Biochemist: This site on the CRISPR-associated endoribonuclease Cas2 mixes leucines with lysine and arginine, so a nanobody must cover greasy surface while accommodating positive charge.

The target sequence: MLYLASYDIENDKLRLKVANSLLAAGLERLQRSVFVGTLDDGGQQRLLTEINRYLLDADPAGTQFMLMPLAEAYARKTDWLGHGPPDWTYHCHQALTLII

The starting nanobody: QVQLVESGGGSVQAGGSLRLSCAASGVTGSIYAMGWFRQAPGKQREFVAAIVSSDGTPYYADSVKGRFTITRDNAKNTMYLQMDSLKPEDTAVYYCNATIEYSPDYERDYWGQGTQVTVSS

Computed backbone of the complex, before any changes:
């Protein structure tokens, strides 16, 4: 399933840990704290478990993490202004990369 | 054009050591962080280690903590991963990663081509 991940984290080291978990899961950065990509149910659960552990080990006050499921058809209609549009075709077919 | 070039991969026996290098070139923004990821065939990509540029603080995945050491030579824009006490489960393609900031709230992630590490029993 396609997901948008977004977080609001002030601590640089915690923010990097969260970003690296998202990168390891195969998500691509859209903005400093916004990522997009495809996760299966196992991948989603592992990601949420890992990030929750990071947030609990830190003081969770003032930290937030959101993982929102997206419909591919609507994600492809995203209006993009400024530098570099995302490759929605790649993000929506990221599960096929595991076959290679 | 940003390019990340890994080197230092190879085959070793369990308990052995390797040192990976990642050289960054063509950087026009500011490197926010550099790190290593790995992927074994048929498995999910996994985070290994990273170093944040602001104070040079390293951090590690639990599976490698105490065995791997990440360092960075700022003068050469080169990152190193010293891998000690290697285990067969460390066998994977290792990818260098860099996150580069071009302006506030605009960051890009770059990946190297990967270098194979094989640890035999």
């Amino acid at each position: 399933m396609l997901y948008l991940a977004s977080y609001d984290i002030e601590n640089d080291k915690l923010r990097l840990k969260v970003a690296n978990s998202l990168l390891a899961a195969g998500l691509e950065r859209l903005q400093r704290s916004v990522f997009v990509g495809t996760l299966d149910d196992g991948g989603q659960q592992r990601l949420l478990t890992e990030i929750n552990r990071y947030l609990l080990d830190a003081d969770p006050a003032g930290t937030q993490f959101m993982l929102m499921p997206l419909a591919e058809a609507y994600a492809r209609k995203t209006d993009w202004l400024g530098h570099g549009p995302p490759d929605w075709t790649y993000h929506c077919h990221q599960a096929l990369t595991l076959i290679i | 054009q940003v390019q990340l070039v890994e080197s230092g991969g190879g085959s070793v026996q369990a308990g052995g050591s390797l040192r990976l290098s990642c050289a960054a070139s063509g950087v026009t923004g500011s490197i926010y962080a550099m790190g290593w990821f790995r992927q074994a065939p048929g498995k999910q990509r996994e985070f290994v280690a990273a170093i944040v540029s602001s104070d040079g603080t390293p951090y590690y995945a639990d599976s490698v903590k105490g065995r791997f050491t990440i360092t960075r030579d700022n003068a050469k824009n080169t990152m190193y991963l010293q891998m000690d006490s290697l285990k067969p489960e460390d066998t994977a393609v290792y990818y260098c990663n860099a996150t580069i900031e071009y302006s506030p709230d605009y960051e890009r992630d770059y990946w190297g081509q990967g270098t194979q590490v094989t640890v035999s029993s």

Structural biologist: Every structure and binding effect here is a model's prediction, not a measurement. Nanobody numbering is sequential, and changes always refer to the nanobody.

Biochemist: The first round makes T57S and E107L. CDR2's Thr57 hydrogen-bonds to target Lys13; CDR3's Glu107 salt-bridges target Arg29 and rests against Arg32. What happens?

Structural biologist: Computed binding holds steady, so the start remains the current lead. Ser57 loses its contact, but Leu107 lies against both arginines and the binder's Glu101 pairs with target Arg32, perhaps compensating.

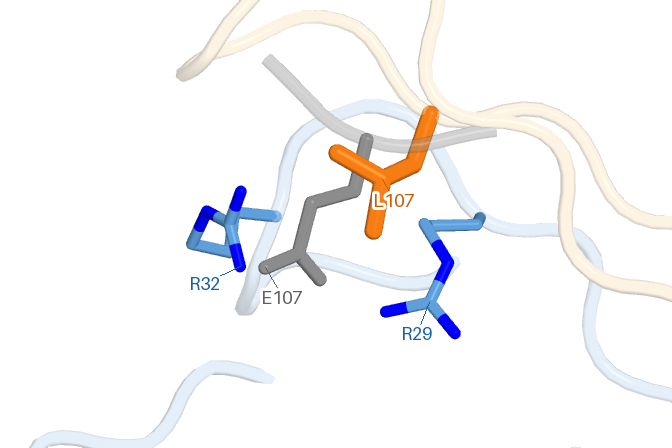
E107L beside target Arg29 and Arg32, with the old side chain gray, the new one orange and target residues blue. Dashes in these pictures mark polar contacts in a single prediction; some don't hold up in repeat predictions, and the text doesn't count them.

Biochemist: What about A33W with D109I? CDR1's Ala33 touches target Leu16, while CDR3's Asp109 contacts target Leu23 and salt-bridges Arg29.

Structural biologist: That is a far poorer predicted binder, with no reliable placement. Tryptophan's bulk or the missing carboxylate could be responsible.

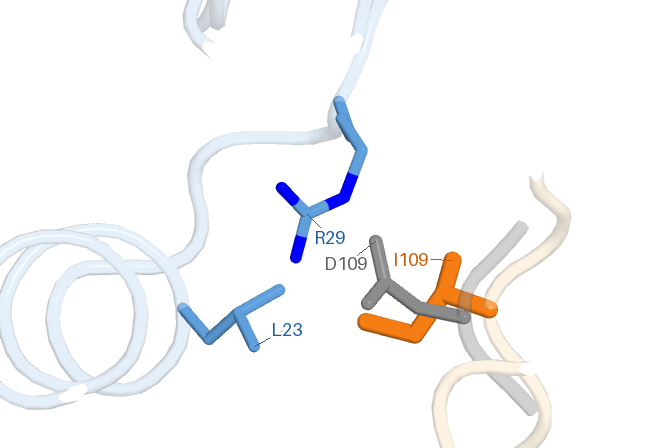
D109I, overlaid on the earlier design's pose, near target Leu23 and Arg29.

Biochemist: And R108K with D109S? The binder's Arg108, unlike its neighbor, has no lasting target contact.

Structural biologist: Computed binding goes down sharply, and the docking is again uncertain. Lysine preserves the charge at 108, so I suspect the lost Asp109 salt bridge.

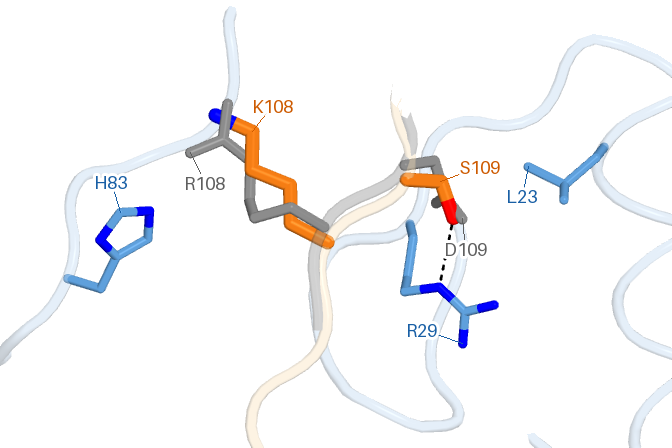
D109S and R108K with target Leu23, Arg29 and His83.

Biochemist: Next come Y32E and E107L. CDR1's Tyr32 hydrogen-bonds to the backbone of target Asp12, and Glu107 pairs with target Arg29.

Structural biologist: Together they are predicted to improve binding and become the current lead. The pose shifts: the binder's Glu32 and Glu101 both salt-bridge target Arg32, Leu107 lies against both arginines, and Ala33 leaves target Leu16. The extra charge pairing probably helps, though neither change is tested alone.

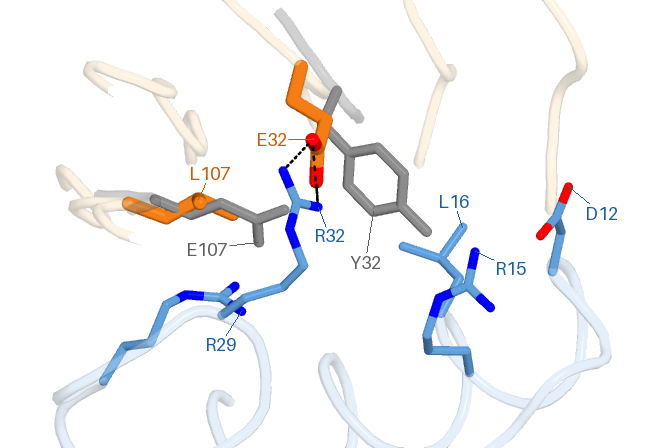
E107L and Y32E with target Asp12, Arg15, Leu16, Arg29 and Arg32.

Biochemist: Suppose E32Y and E101R replace those two glutamates on target Arg32?

Structural biologist: The model makes this variant much less likely to bind. Tyr32 finds no stable partner, and Arg101 puts positive charge beside target Arg32. The binder's Asp105 picks up a salt bridge there, apparently too little to offset the losses and repulsion.

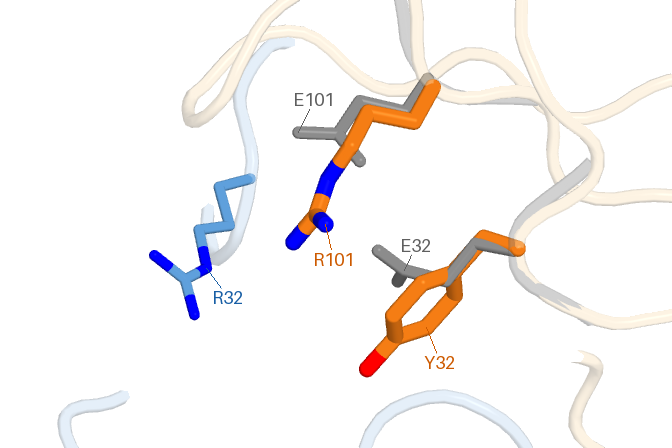
E101R and E32Y around target Arg32.

Biochemist: What of A33V and D105E? Ala33 now lacks a regular contact, and CDR3's Asp105 only grazes target Gln31 and Arg32.

Structural biologist: Computed binding goes up, and both are carried into the current lead. Val33 reaches target Leu16, and Glu105 forms a backbone-to-backbone hydrogen bond with target Arg32. Added hydrophobic contact or a better-seated loop could explain it.

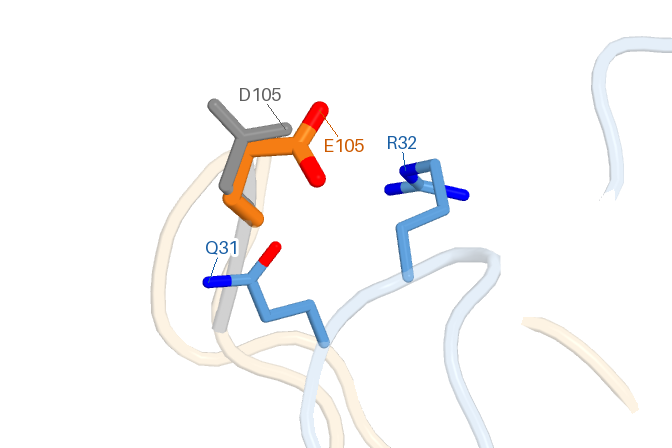
D105E beside target Gln31 and Arg32.

Biochemist: Now Y106T with D109Y. CDR3's Tyr106 leans on target His83, and Asp109 still pairs with target Arg29.

Structural biologist: The pair is predicted to be severely damaging, and no dependable pose emerges. Losing a ring at 106 and trading a compact acid for a bulky ring at 109 may both hurt.

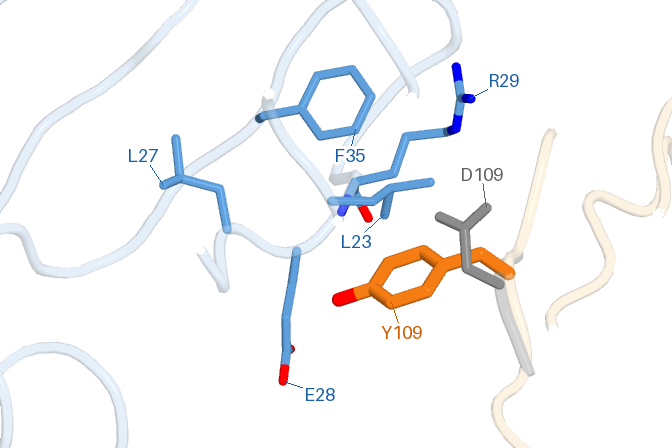
D109Y with target Leu23, Leu27, Glu28, Arg29 and Phe35.

Biochemist: And Y106F with D109A, at those same contacts?

Structural biologist: This too is a much poorer predicted binder. Phe106 keeps the contact with target His83, whereas Ala109 hardly reaches target Leu23 or Arg29. The missing salt bridge is the likelier cause, although the binder's Arg45 also loses its hydrogen bond to Leu23's backbone.

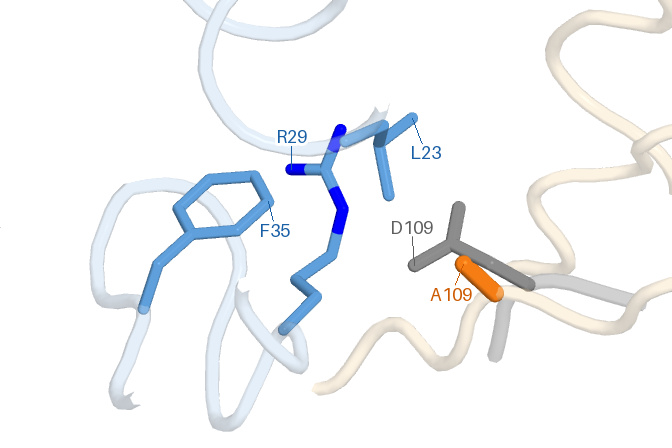
D109A with target Leu23, Arg29 and Phe35.

Biochemist: How about N97R and E101Y? CDR3's Asn97 just brushes target Leu23; Glu101 salt-bridges target Arg32.

Structural biologist: They are predicted to impair binding. Arg97 hydrogen-bonds to target Asn20 and contacts Leu23, but sits near positively charged Arg29, while Tyr101 only skims target Arg32. Repulsion and the lost ion pair plausibly outweigh the gains.

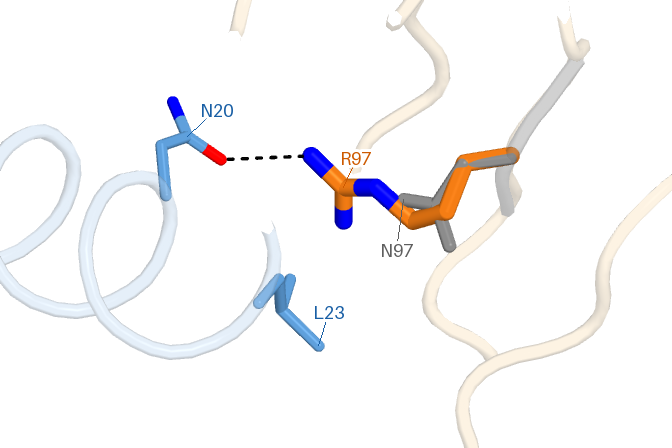
N97R beside target Asn20 and Leu23.

Biochemist: What if N97R comes with Y59G? CDR2's Tyr59 lies across target Lys13 and Leu16.

Structural biologist: Computed binding goes down. Gly59 gives up those contacts, and Arg97 again reaches target Asn20 and Leu23. In both Arg97 variants the binder's Asp109 loses packing against target Arg29, so the arginine may share the blame.

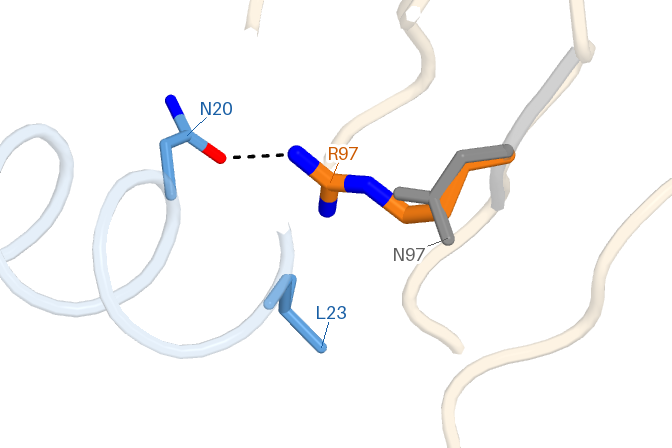
N97R with target Asn20 and Leu23.

Biochemist: Then V33E and N97Y, where Val33 touches target Leu16 and Asn97 scarcely meets Leu23?

Structural biologist: By the model, that design is far less likely to bind. Glu33 still contacts target Leu16, probably a poor setting for a charge. Tyr97 hydrogen-bonds to target Asn20, but the binder's Arg45 loses its bond to the target backbone, perhaps reflecting crowding.

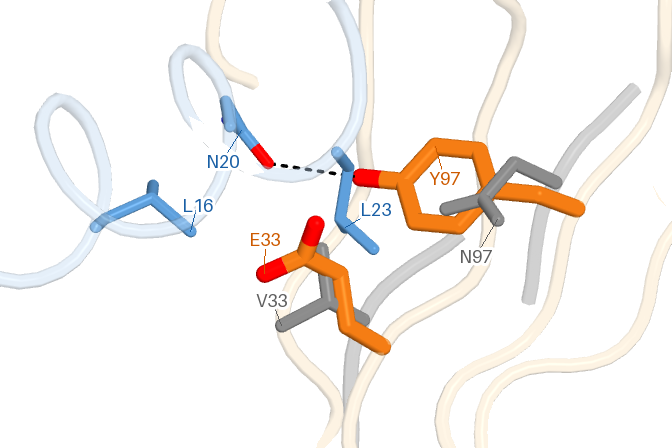
V33E and N97Y with target Leu16, Asn20 and Leu23.

Biochemist: Consider T57S and E105D. Thr57 no longer holds a target contact, and Glu105 has its backbone bond to target Arg32.

Structural biologist: These are predicted to be tolerated, with no real gain, so the current lead stays. Ser57 makes no firm contact, and Asp105 merely grazes target Gln31 and Arg32. That hints that Val33 mattered more than Glu105 in their shared round.

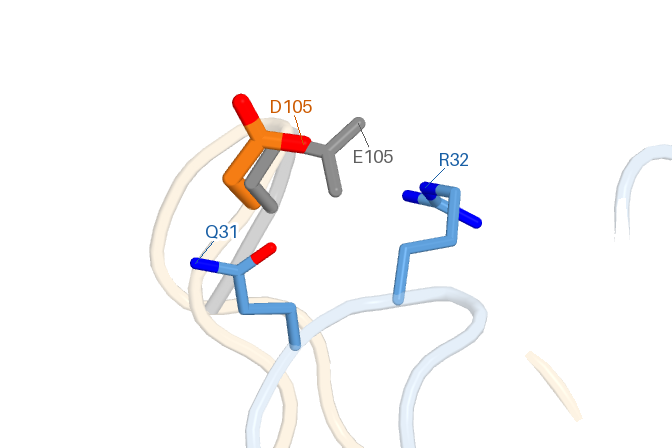
E105D beside target Gln31 and Arg32.

Biochemist: What about Y59F with T99N? Tyr59 covers target Lys13 and Leu16; CDR3's Thr99 lightly touches target Arg29.

Structural biologist: It is a poorer predicted binder. Both replacements keep similar contacts, and although the binder's Glu105 loses its backbone bond, that seemed dispensable before. The contacts don't explain this result.

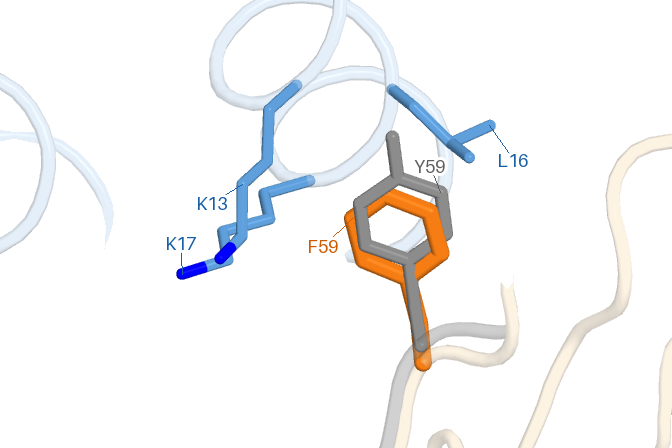
Y59F with target Lys13, Leu16 and Lys17.

Biochemist: And E32Y with L107E? Glu32 salt-bridges target Arg32, and Leu107 rests on target Arg29 and Arg32.

Structural biologist: Restoring these starting residues is predicted to impair binding. Tyr32 only brushes target Arg15, while Glu107 salt-bridges both Arg29 and Arg32. Where an acid sits seems to matter more than simply adding salt bridges.

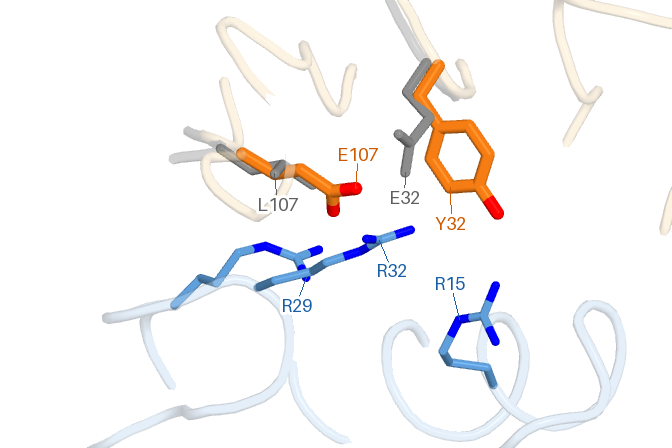
L107E and E32Y with target Arg15, Arg29 and Arg32.

Biochemist: Take Y59F with D109E. Tyr59 sits on target Lys13 and Leu16, and Asp109 on target Leu23 and Arg29.

Structural biologist: Computed binding goes down, though Phe59 keeps its contacts and Glu109 keeps the salt bridge. The missing hydroxyl or longer acid may be at fault. Still, the drop is milder than in any round with an uncharged residue at 109.

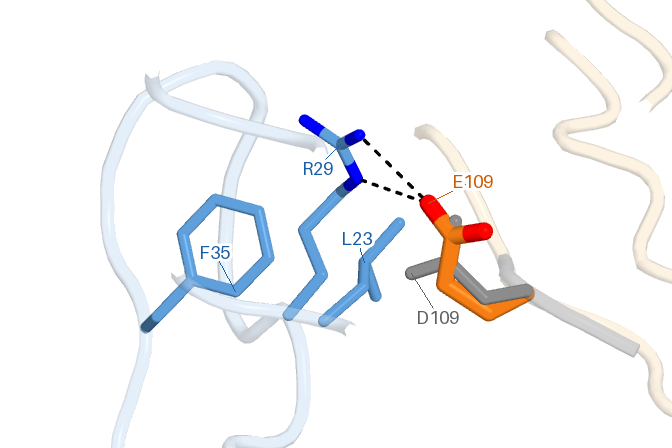
D109E with target Leu23, Arg29 and Phe35.

Biochemist: What do E32N and D109Q do to the acids facing target Arg32 and Arg29?

Structural biologist: They are predicted to be highly damaging, leaving no trustworthy pose. Amides can hydrogen-bond but cannot balance an arginine's charge, which is probably what is missing.

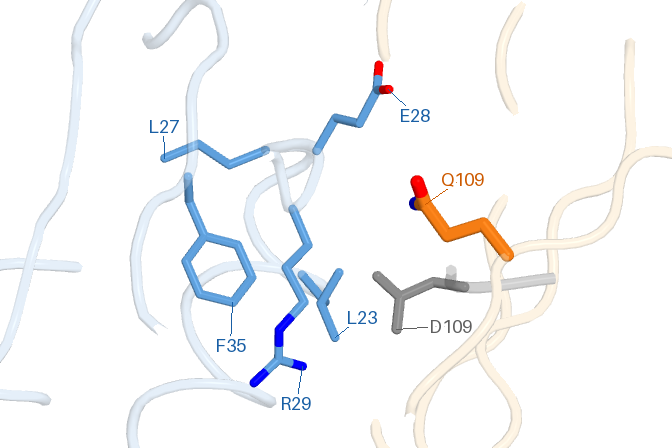
D109Q with target Leu23, Leu27, Glu28, Arg29 and Phe35.

Biochemist: Which design comes out best overall?

Structural biologist: The one from round six, carrying Y32E, A33V, D105E and E107L. It is a far better predicted binder than the start, with a confidently modelled interface.

Its sequence: QVQLVESGGGSVQAGGSLRLSCAASGVTGSIEVMGWFRQAPGKQREFVAAIVSSDGTPYYADSVKGRFTITRDNAKNTMYLQMDSLKPEDTAVYYCNATIEYSPEYLRDYWGQGTQVTVSS

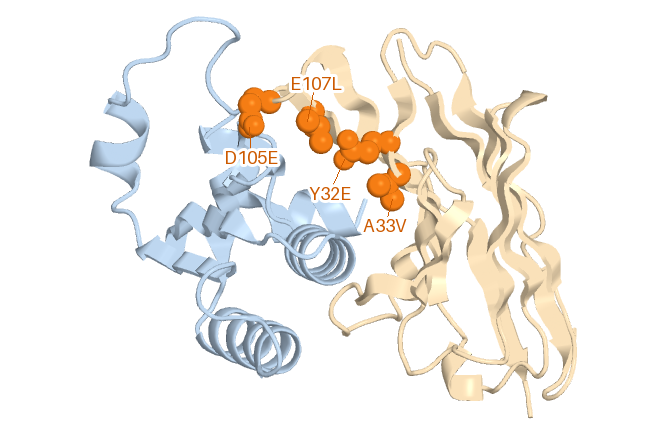
The whole final complex, with the target pale blue, the binder pale orange and side chains that differ from the start as orange spheres.

Biochemist: So what does this target want from a binder?

Structural biologist: The predictions favor well-placed acids around its arginines: Asp109 on target Arg29, and Glu32 and Glu101 on target Arg32, with Leu107 against both. They also favor covering its leucines, with Val33 and Tyr59 on target Leu16, and framework Phe37 and Trp111, never varied here, on target Leu23. A ring at binder position 106 meets target His83, while 57 and 105 accept conservative swaps.

Since changes always come in pairs, individual blame remains an inference. The predictions argue most consistently against losing the charge at binder position 109, and also disfavor arginine at 101, large residues at 97, tryptophan or glutamate at 33, and replacing Tyr59.